User: The target is the HicB-like antitoxin of toxin-antitoxin system domain-containing protein, from bacteria. Its sequence is: MKSYTYRVIIEPDGKAYHGFVPALTGCHTCGDTIEETRTNLRDAISLYLENLNENKSVIPEENSLESFETVVMKSSVYA
The starting binder, an 81-residue minibinder, is: MSEKERELLNRLKRVVEEKGYEIRPGLVDEEEGVLVLFKVSRDGKVVGDKTFVPYEELERGVSRERLERVAERAIEKLEAQ
Everything we discuss is computed, not measured: the structures are models, and each verdict on binding reflects how a structure prediction model rates that variant's interface. First, does R24F, a change on the binder's strand 1, give better affinity for the target than the starting design has?

Model: No, the prediction is poorer affinity, by a plain margin. In the starting design, R24 lies against the target's T39, N40 and D43 and forms a salt bridge with D43. The model finds no dependable placement for F24, so its new contacts can't be described. What F24 certainly lacks is a charge to pair with D43, and that probably contributes. The starting design remains the current lead.

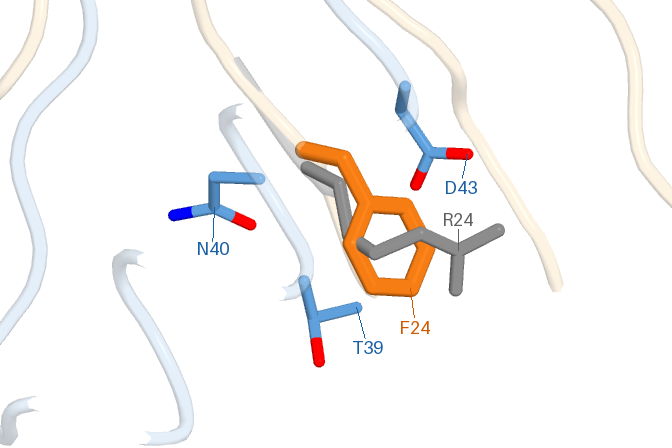
Close-up of R24F, with the old side chain in gray, the new one in orange and the target's T39, N40 and D43 in blue. These views use one predicted model apiece and draw its polar contacts as dashes; some don't hold up in repeat predictions, and the text doesn't count them.

User: I'm tempted to drop G48L from the panel. It puts a larger side chain on the binder's strand 3. Would that mean missing a better binder?

Model: No, drop it; predicted binding declines. G48 makes only slight contact with the target's L47. Leucine might seem a natural partner for another leucine, but the model can't place L48 with confidence. A likely reason is size: glycine has no side chain, and the added bulk may not fit. The current lead keeps G48.

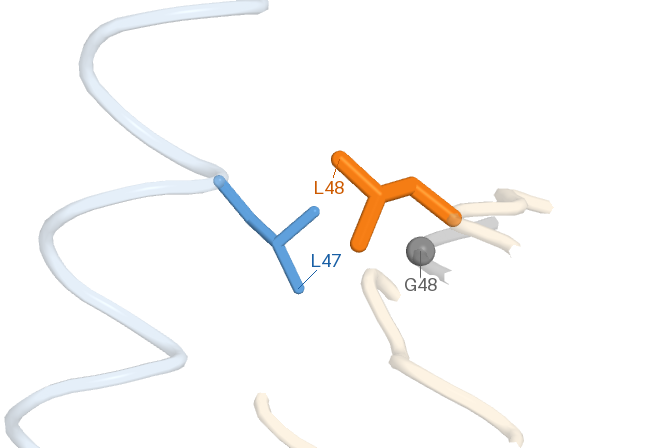
Close-up of G48L beside the target's L47.

User: Which direction does binding move with G26Y, back on strand 1?

Model: Downward, and a long way, in the model's estimate. G26 just grazes the target's H28 and T29. Tyrosine brings a big aromatic ring to a spot that held no side chain, and no trustworthy pose emerges for it. Crowding is the simplest inference, though without a reliable pose it stays a guess. G26 stays in the lead.

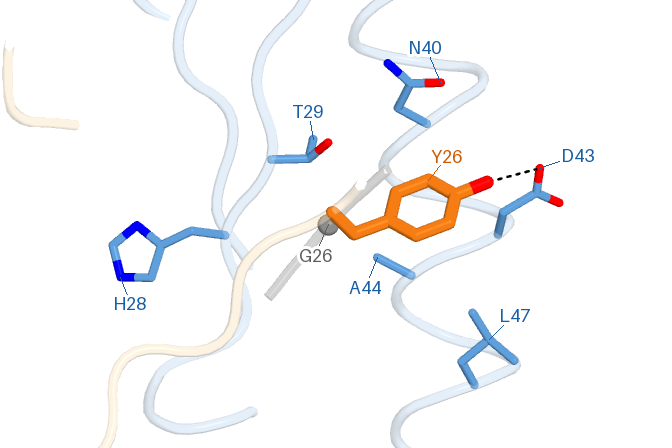
Close-up of G26Y with the target's H28, T29, N40, D43, A44 and L47.

User: True or false: L37K, on the binder's strand 2, makes the binder a weaker binder of the target.

Model: True, it is predicted to become much weaker. L37 rests against the target's L47 and Y48, a mostly greasy pairing. K37 replaces that oily side chain with a long, charged one, and the model can't settle where it goes. Putting a charge against a leucine is a plausible cause of the drop. The lead is still the starting design, with L37 in place.

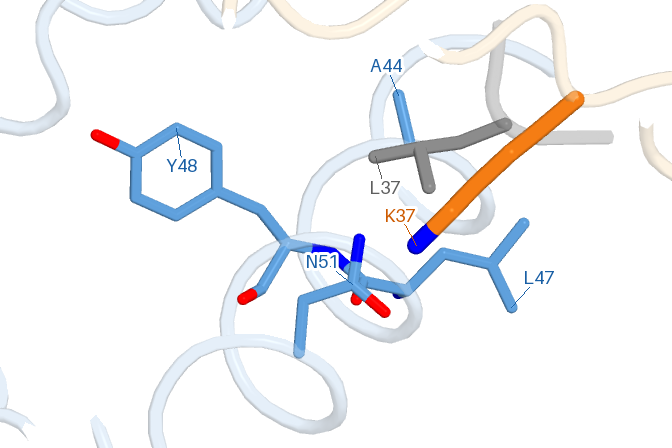
Close-up of L37K with the target's A44, L47, Y48 and N51.

User: Back to position 24. Tell me whether the R24H variant gains or loses affinity for the target.

Model: It gains affinity, with a large predicted improvement. H24 gives up the salt bridge R24 had with the target's D43, but it still packs against T39, N40 and D43 and adds an H-bond to N40. Elsewhere, the binder's K13 gains a salt bridge with the target's D32, and V28 now touches C27. Histidine is both aromatic and polar, which may suit this mostly polar patch better than F24, a ring with no polar group. H24 is carried forward, so the current lead is now the start plus R24H.

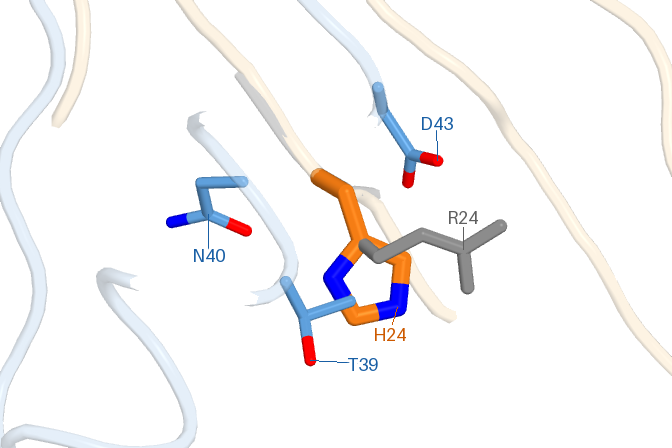
Close-up of R24H with the target's T39, N40 and D43.

User: With H24 in place, does R6Y, on the binder's helix 1, give better affinity than the current lead has?

Model: No, much poorer affinity is expected. R6 forms a salt bridge with the target's D13. Y6 can't replace that charge pairing, though it does pack against D13 and C30. H24 also picks up an H-bond to D43, while V28 loses its contact with C27 and D29 its contact with G26. Losing the positive charge beside D13 is a reasonable suspect, but several contacts shift at once. The lead keeps R6.

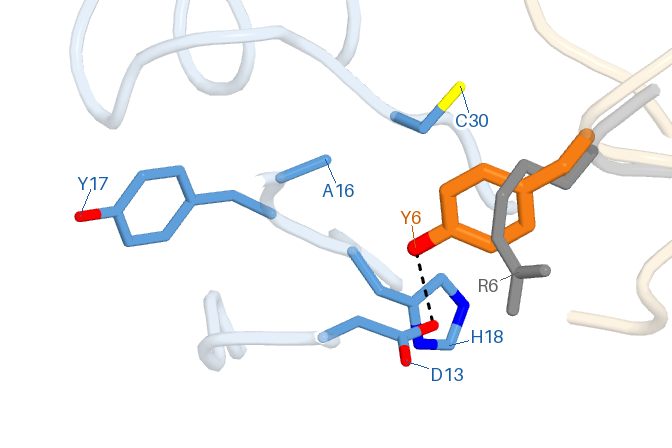
Close-up of R6Y with the target's D13, A16, Y17, H18 and C30.

User: I'm tempted to drop L9I from the panel, since it only reshapes a greasy side chain on helix 1. Would that mean missing a better binder?

Model: No, it is predicted to bind about the same. L9 packs on the target's C30, and I9 does too. Around it, H24 trades its H-bond to N40 for one to D43, V28 loses C27, and D29 moves from G26 to H28. Leucine and isoleucine are equally greasy and the same size, which fits the flat result. The lead is unchanged.

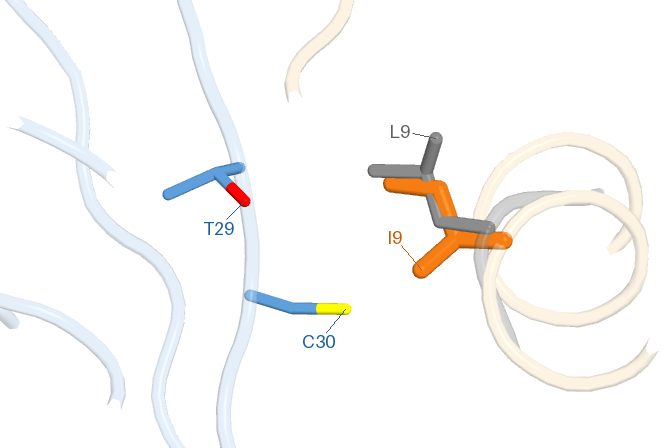
Close-up of L9I with the target's T29 and C30.

User: Which direction does binding move with L35F, on strand 2?

Model: Sharply downward, by the model's reckoning. L35 has only a glancing contact with the target's N51, so little direct binding is at stake there. F35 is bulkier and gets no reliable pose. The contacts don't explain so large a loss; the extra bulk may disturb the binder itself, but that is speculation. L35 stays.

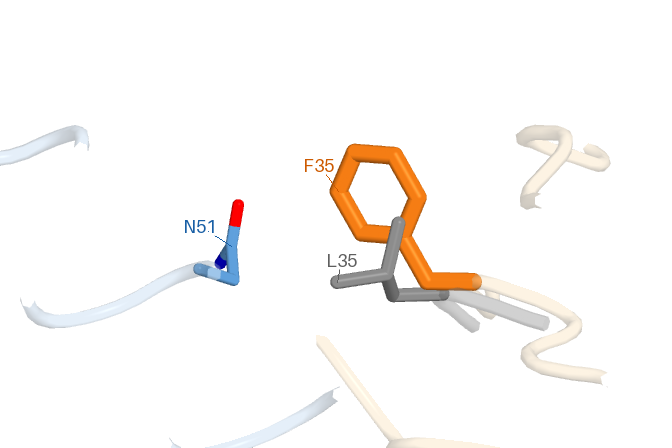
Close-up of L35F beside the target's N51.

User: True or false: P25G, right next to H24 on strand 1, makes the binder a weaker binder.

Model: False, it is predicted to become a stronger binder, by a clear margin. P25's backbone makes an H-bond to the target's T29. G25's backbone keeps that bond and adds one to N40. In exchange, H24 loses its own H-bond to N40, and D29 no longer packs on G26. Glycine is smaller and more flexible than proline, which may let the backbone settle closer to the target. This change is kept, so the current lead now carries both H24 and G25.

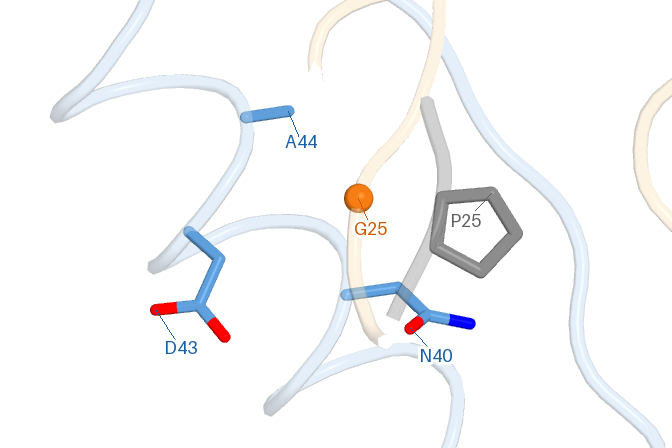
Close-up of P25G with the target's N40, D43 and A44.

User: Now R6Y again, this time on the lead with H24 and G25. Does it gain or lose affinity?

Model: Neither; predicted affinity is essentially unchanged. In this lead, R6 has its salt bridge with the target's D13 and also packs on C30. Y6 gives up the salt bridge, keeps C30 and adds contact with A16. The same change looked very costly before G25 was present, so its effect depends on the surroundings, and the contacts don't show why. With no gain, the lead keeps R6.

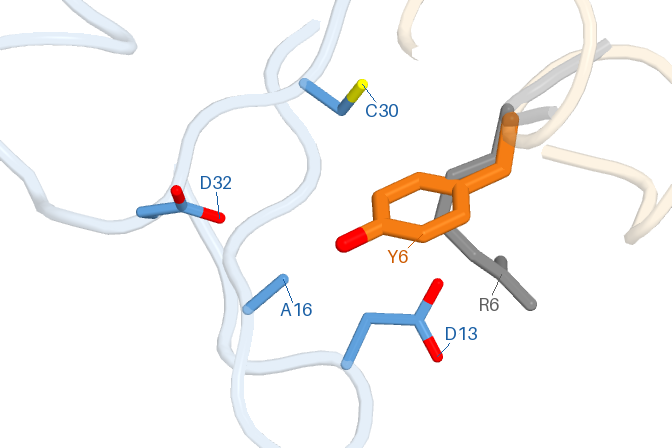
Close-up of R6Y in the newer lead, with the target's D13, A16, C30 and D32.

User: Does L27Q, on strand 1, give better affinity than the current lead has?

Model: No, the model expects far poorer affinity. L27 pairs backbone to backbone with the target's H28, and its side chain packs there as well. Q27 keeps both contacts and even adds an H-bond to H28, so on paper nothing is lost. The result suggests that a greasy side chain matters here in a way one extra H-bond doesn't repay. L27 stays.

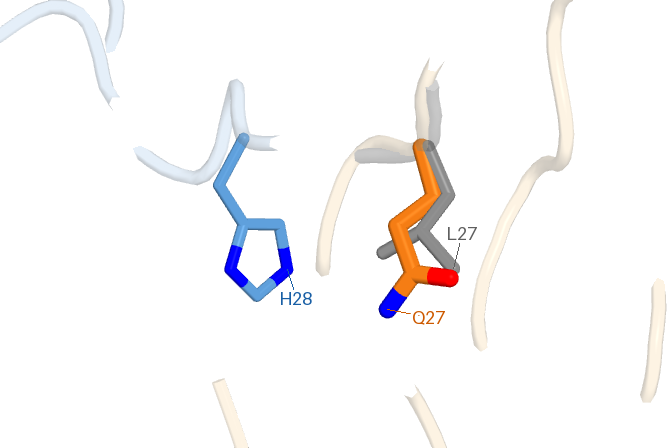
Close-up of L27Q beside the target's H28.

User: I'm tempted to drop R6D from the panel. It reverses the charge on helix 1. Would that mean missing a better binder?

Model: No, drop it; binding is predicted to decline plainly. R6's positive charge pairs with the target's D13. D6 still packs on C30, but it places a negative charge near D13's negative charge. Like charges repel, which probably accounts for the loss. Y6, which carries no charge, came out level in this same lead, so repulsion may do more harm than simply losing the salt bridge. R6 stays.

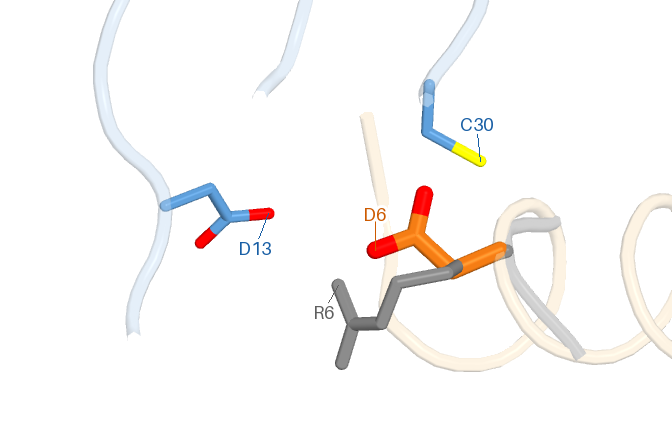
Close-up of R6D with the target's D13 and C30.

User: Which direction does binding move with L37W? It keeps position 37 greasy but makes it much larger.

Model: Steeply downward in the prediction. L37 fits against the target's L47 and Y48, and the model can't place W37 there with any assurance. K37 failed with a charge; W37 is greasy, so its size is the likelier problem. The lead still has L37.

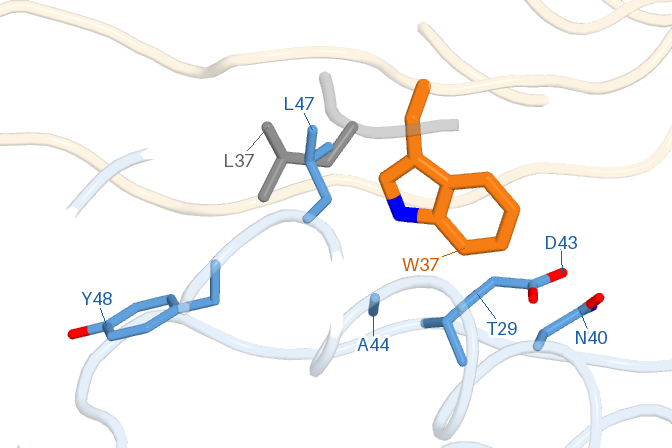
Close-up of L37W with the target's T29, N40, D43, A44, L47 and Y48.

User: True or false: K39F, also on strand 2, makes the binder a weaker binder.

Model: True, it is modelled as weaker, by a plain margin. K39 packs on the target's D43 and L47 and forms a salt bridge with D43. F39 still packs on both, and D29 regains contact with G26, but the salt bridge is gone. Since the packing survives, the lost charge pairing is the most likely cause. K39 stays.

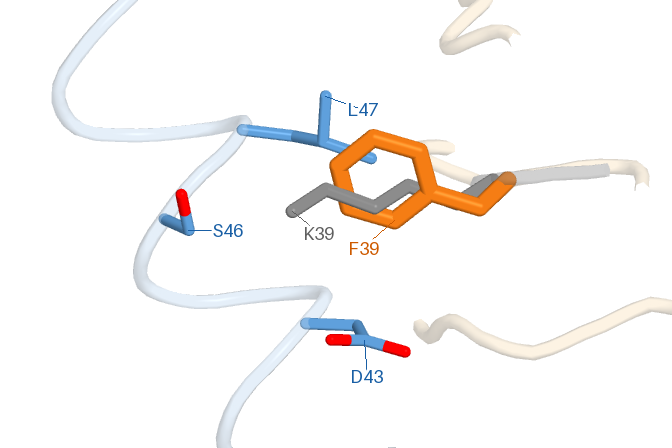
Close-up of K39F with the target's D43, S46 and L47.

User: Back at position 27, does the L27E variant gain or lose affinity?

Model: It loses a great deal of predicted affinity. E27 keeps the backbone pairing with the target's H28, but the side chain's packing there disappears. Together with Q27, this suggests that backbone pairing alone isn't enough and that a polar or charged side chain is a poor substitute for leucine. The lead is unchanged.

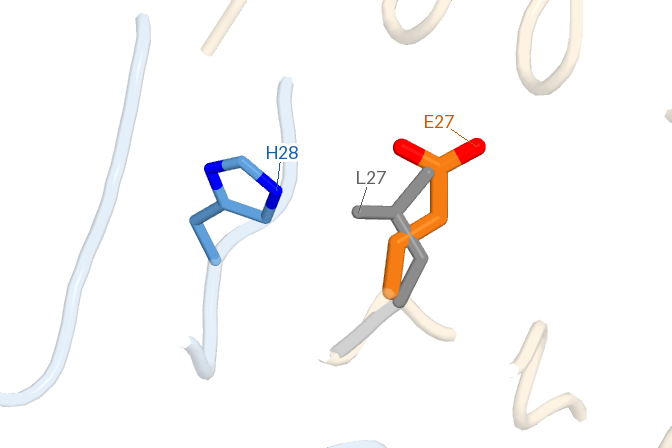
Close-up of L27E beside the target's H28.

User: Does L37A, the small option at position 37, give better affinity than the current lead has?

Model: No, much poorer affinity is predicted. A37 still touches the target's L47 but no longer reaches Y48. Elsewhere, L27 stops packing on H28, while D29 gains contact with G26. Alanine is greasy but short, so the lost contact area is a fair explanation. L37 stays.

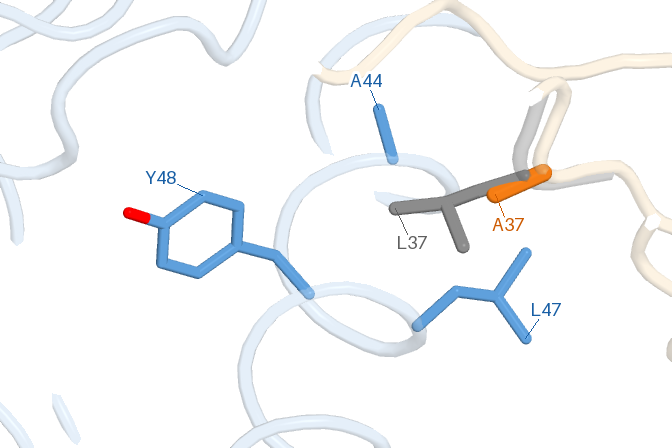
Close-up of L37A with the target's A44, L47 and Y48.

User: I'm tempted to drop F38V, on strand 2, from the panel. Would that mean missing a better binder?

Model: No, predicted binding is about the same. F38 has only marginal contact with the target's L47, and V38 has no more. With so little touching the target, a smaller greasy side chain has little to change. The lead keeps F38.

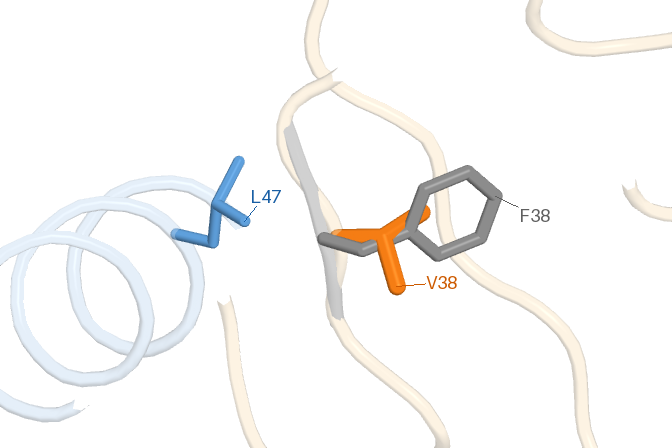
Close-up of F38V beside the target's L47.

User: So which design is the best overall?

Model: The one with two changes from the start, R24H and P25G. It is predicted to bind far better than the starting design, and its modelled interface is confident, though whether it really binds is unknown. Its sequence is: MSEKERELLNRLKRVVEEKGYEIHGGLVDEEEGVLVLFKVSRDGKVVGDKTFVPYEELERGVSRERLERVAERAIEKLEAQ

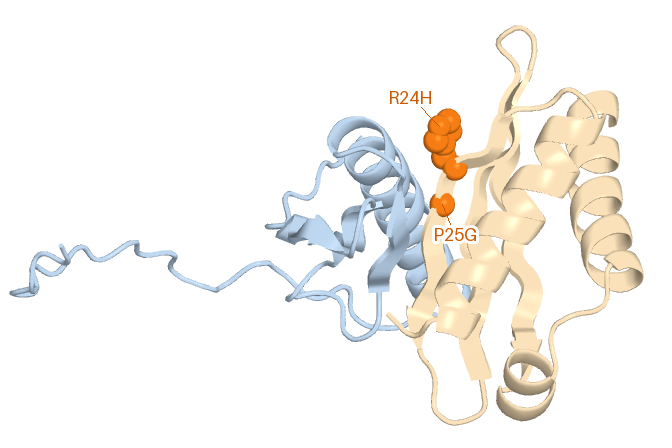
The whole final complex, with the target in pale blue, the binder in pale orange and the side chains that differ from the start as orange spheres.

User: What does this target want from a binder?

Model: The predictions favor a greasy center with charge pairs around it. At 37, they favor leucine against the target's L47 and Y48: lysine, tryptophan and alanine all cost a lot. At 27, they favor leucine against H28, since glutamine and glutamate both fail despite keeping the backbone pairing.

At 24, histidine beats arginine, and phenylalanine falls below arginine, so an aromatic ring alone isn't enough beside T39, N40 and D43. At 25, glycine is favored over proline, with backbone H-bonds to T29 and N40.

The target's acidic residues favor positive partners. K39 is worth keeping opposite D43. Near D13, avoid a negative charge at 6; arginine is safe there, while tyrosine's effect varies with the background. K13 and K50 form salt bridges with E36 and E54, but neither position is tested.

Avoid bulk at 26, 35 and 48, where every larger side chain tried lowers predicted binding. Positions 9 and 38 tolerate a swap between greasy side chains, so they offer little to gain from such swaps.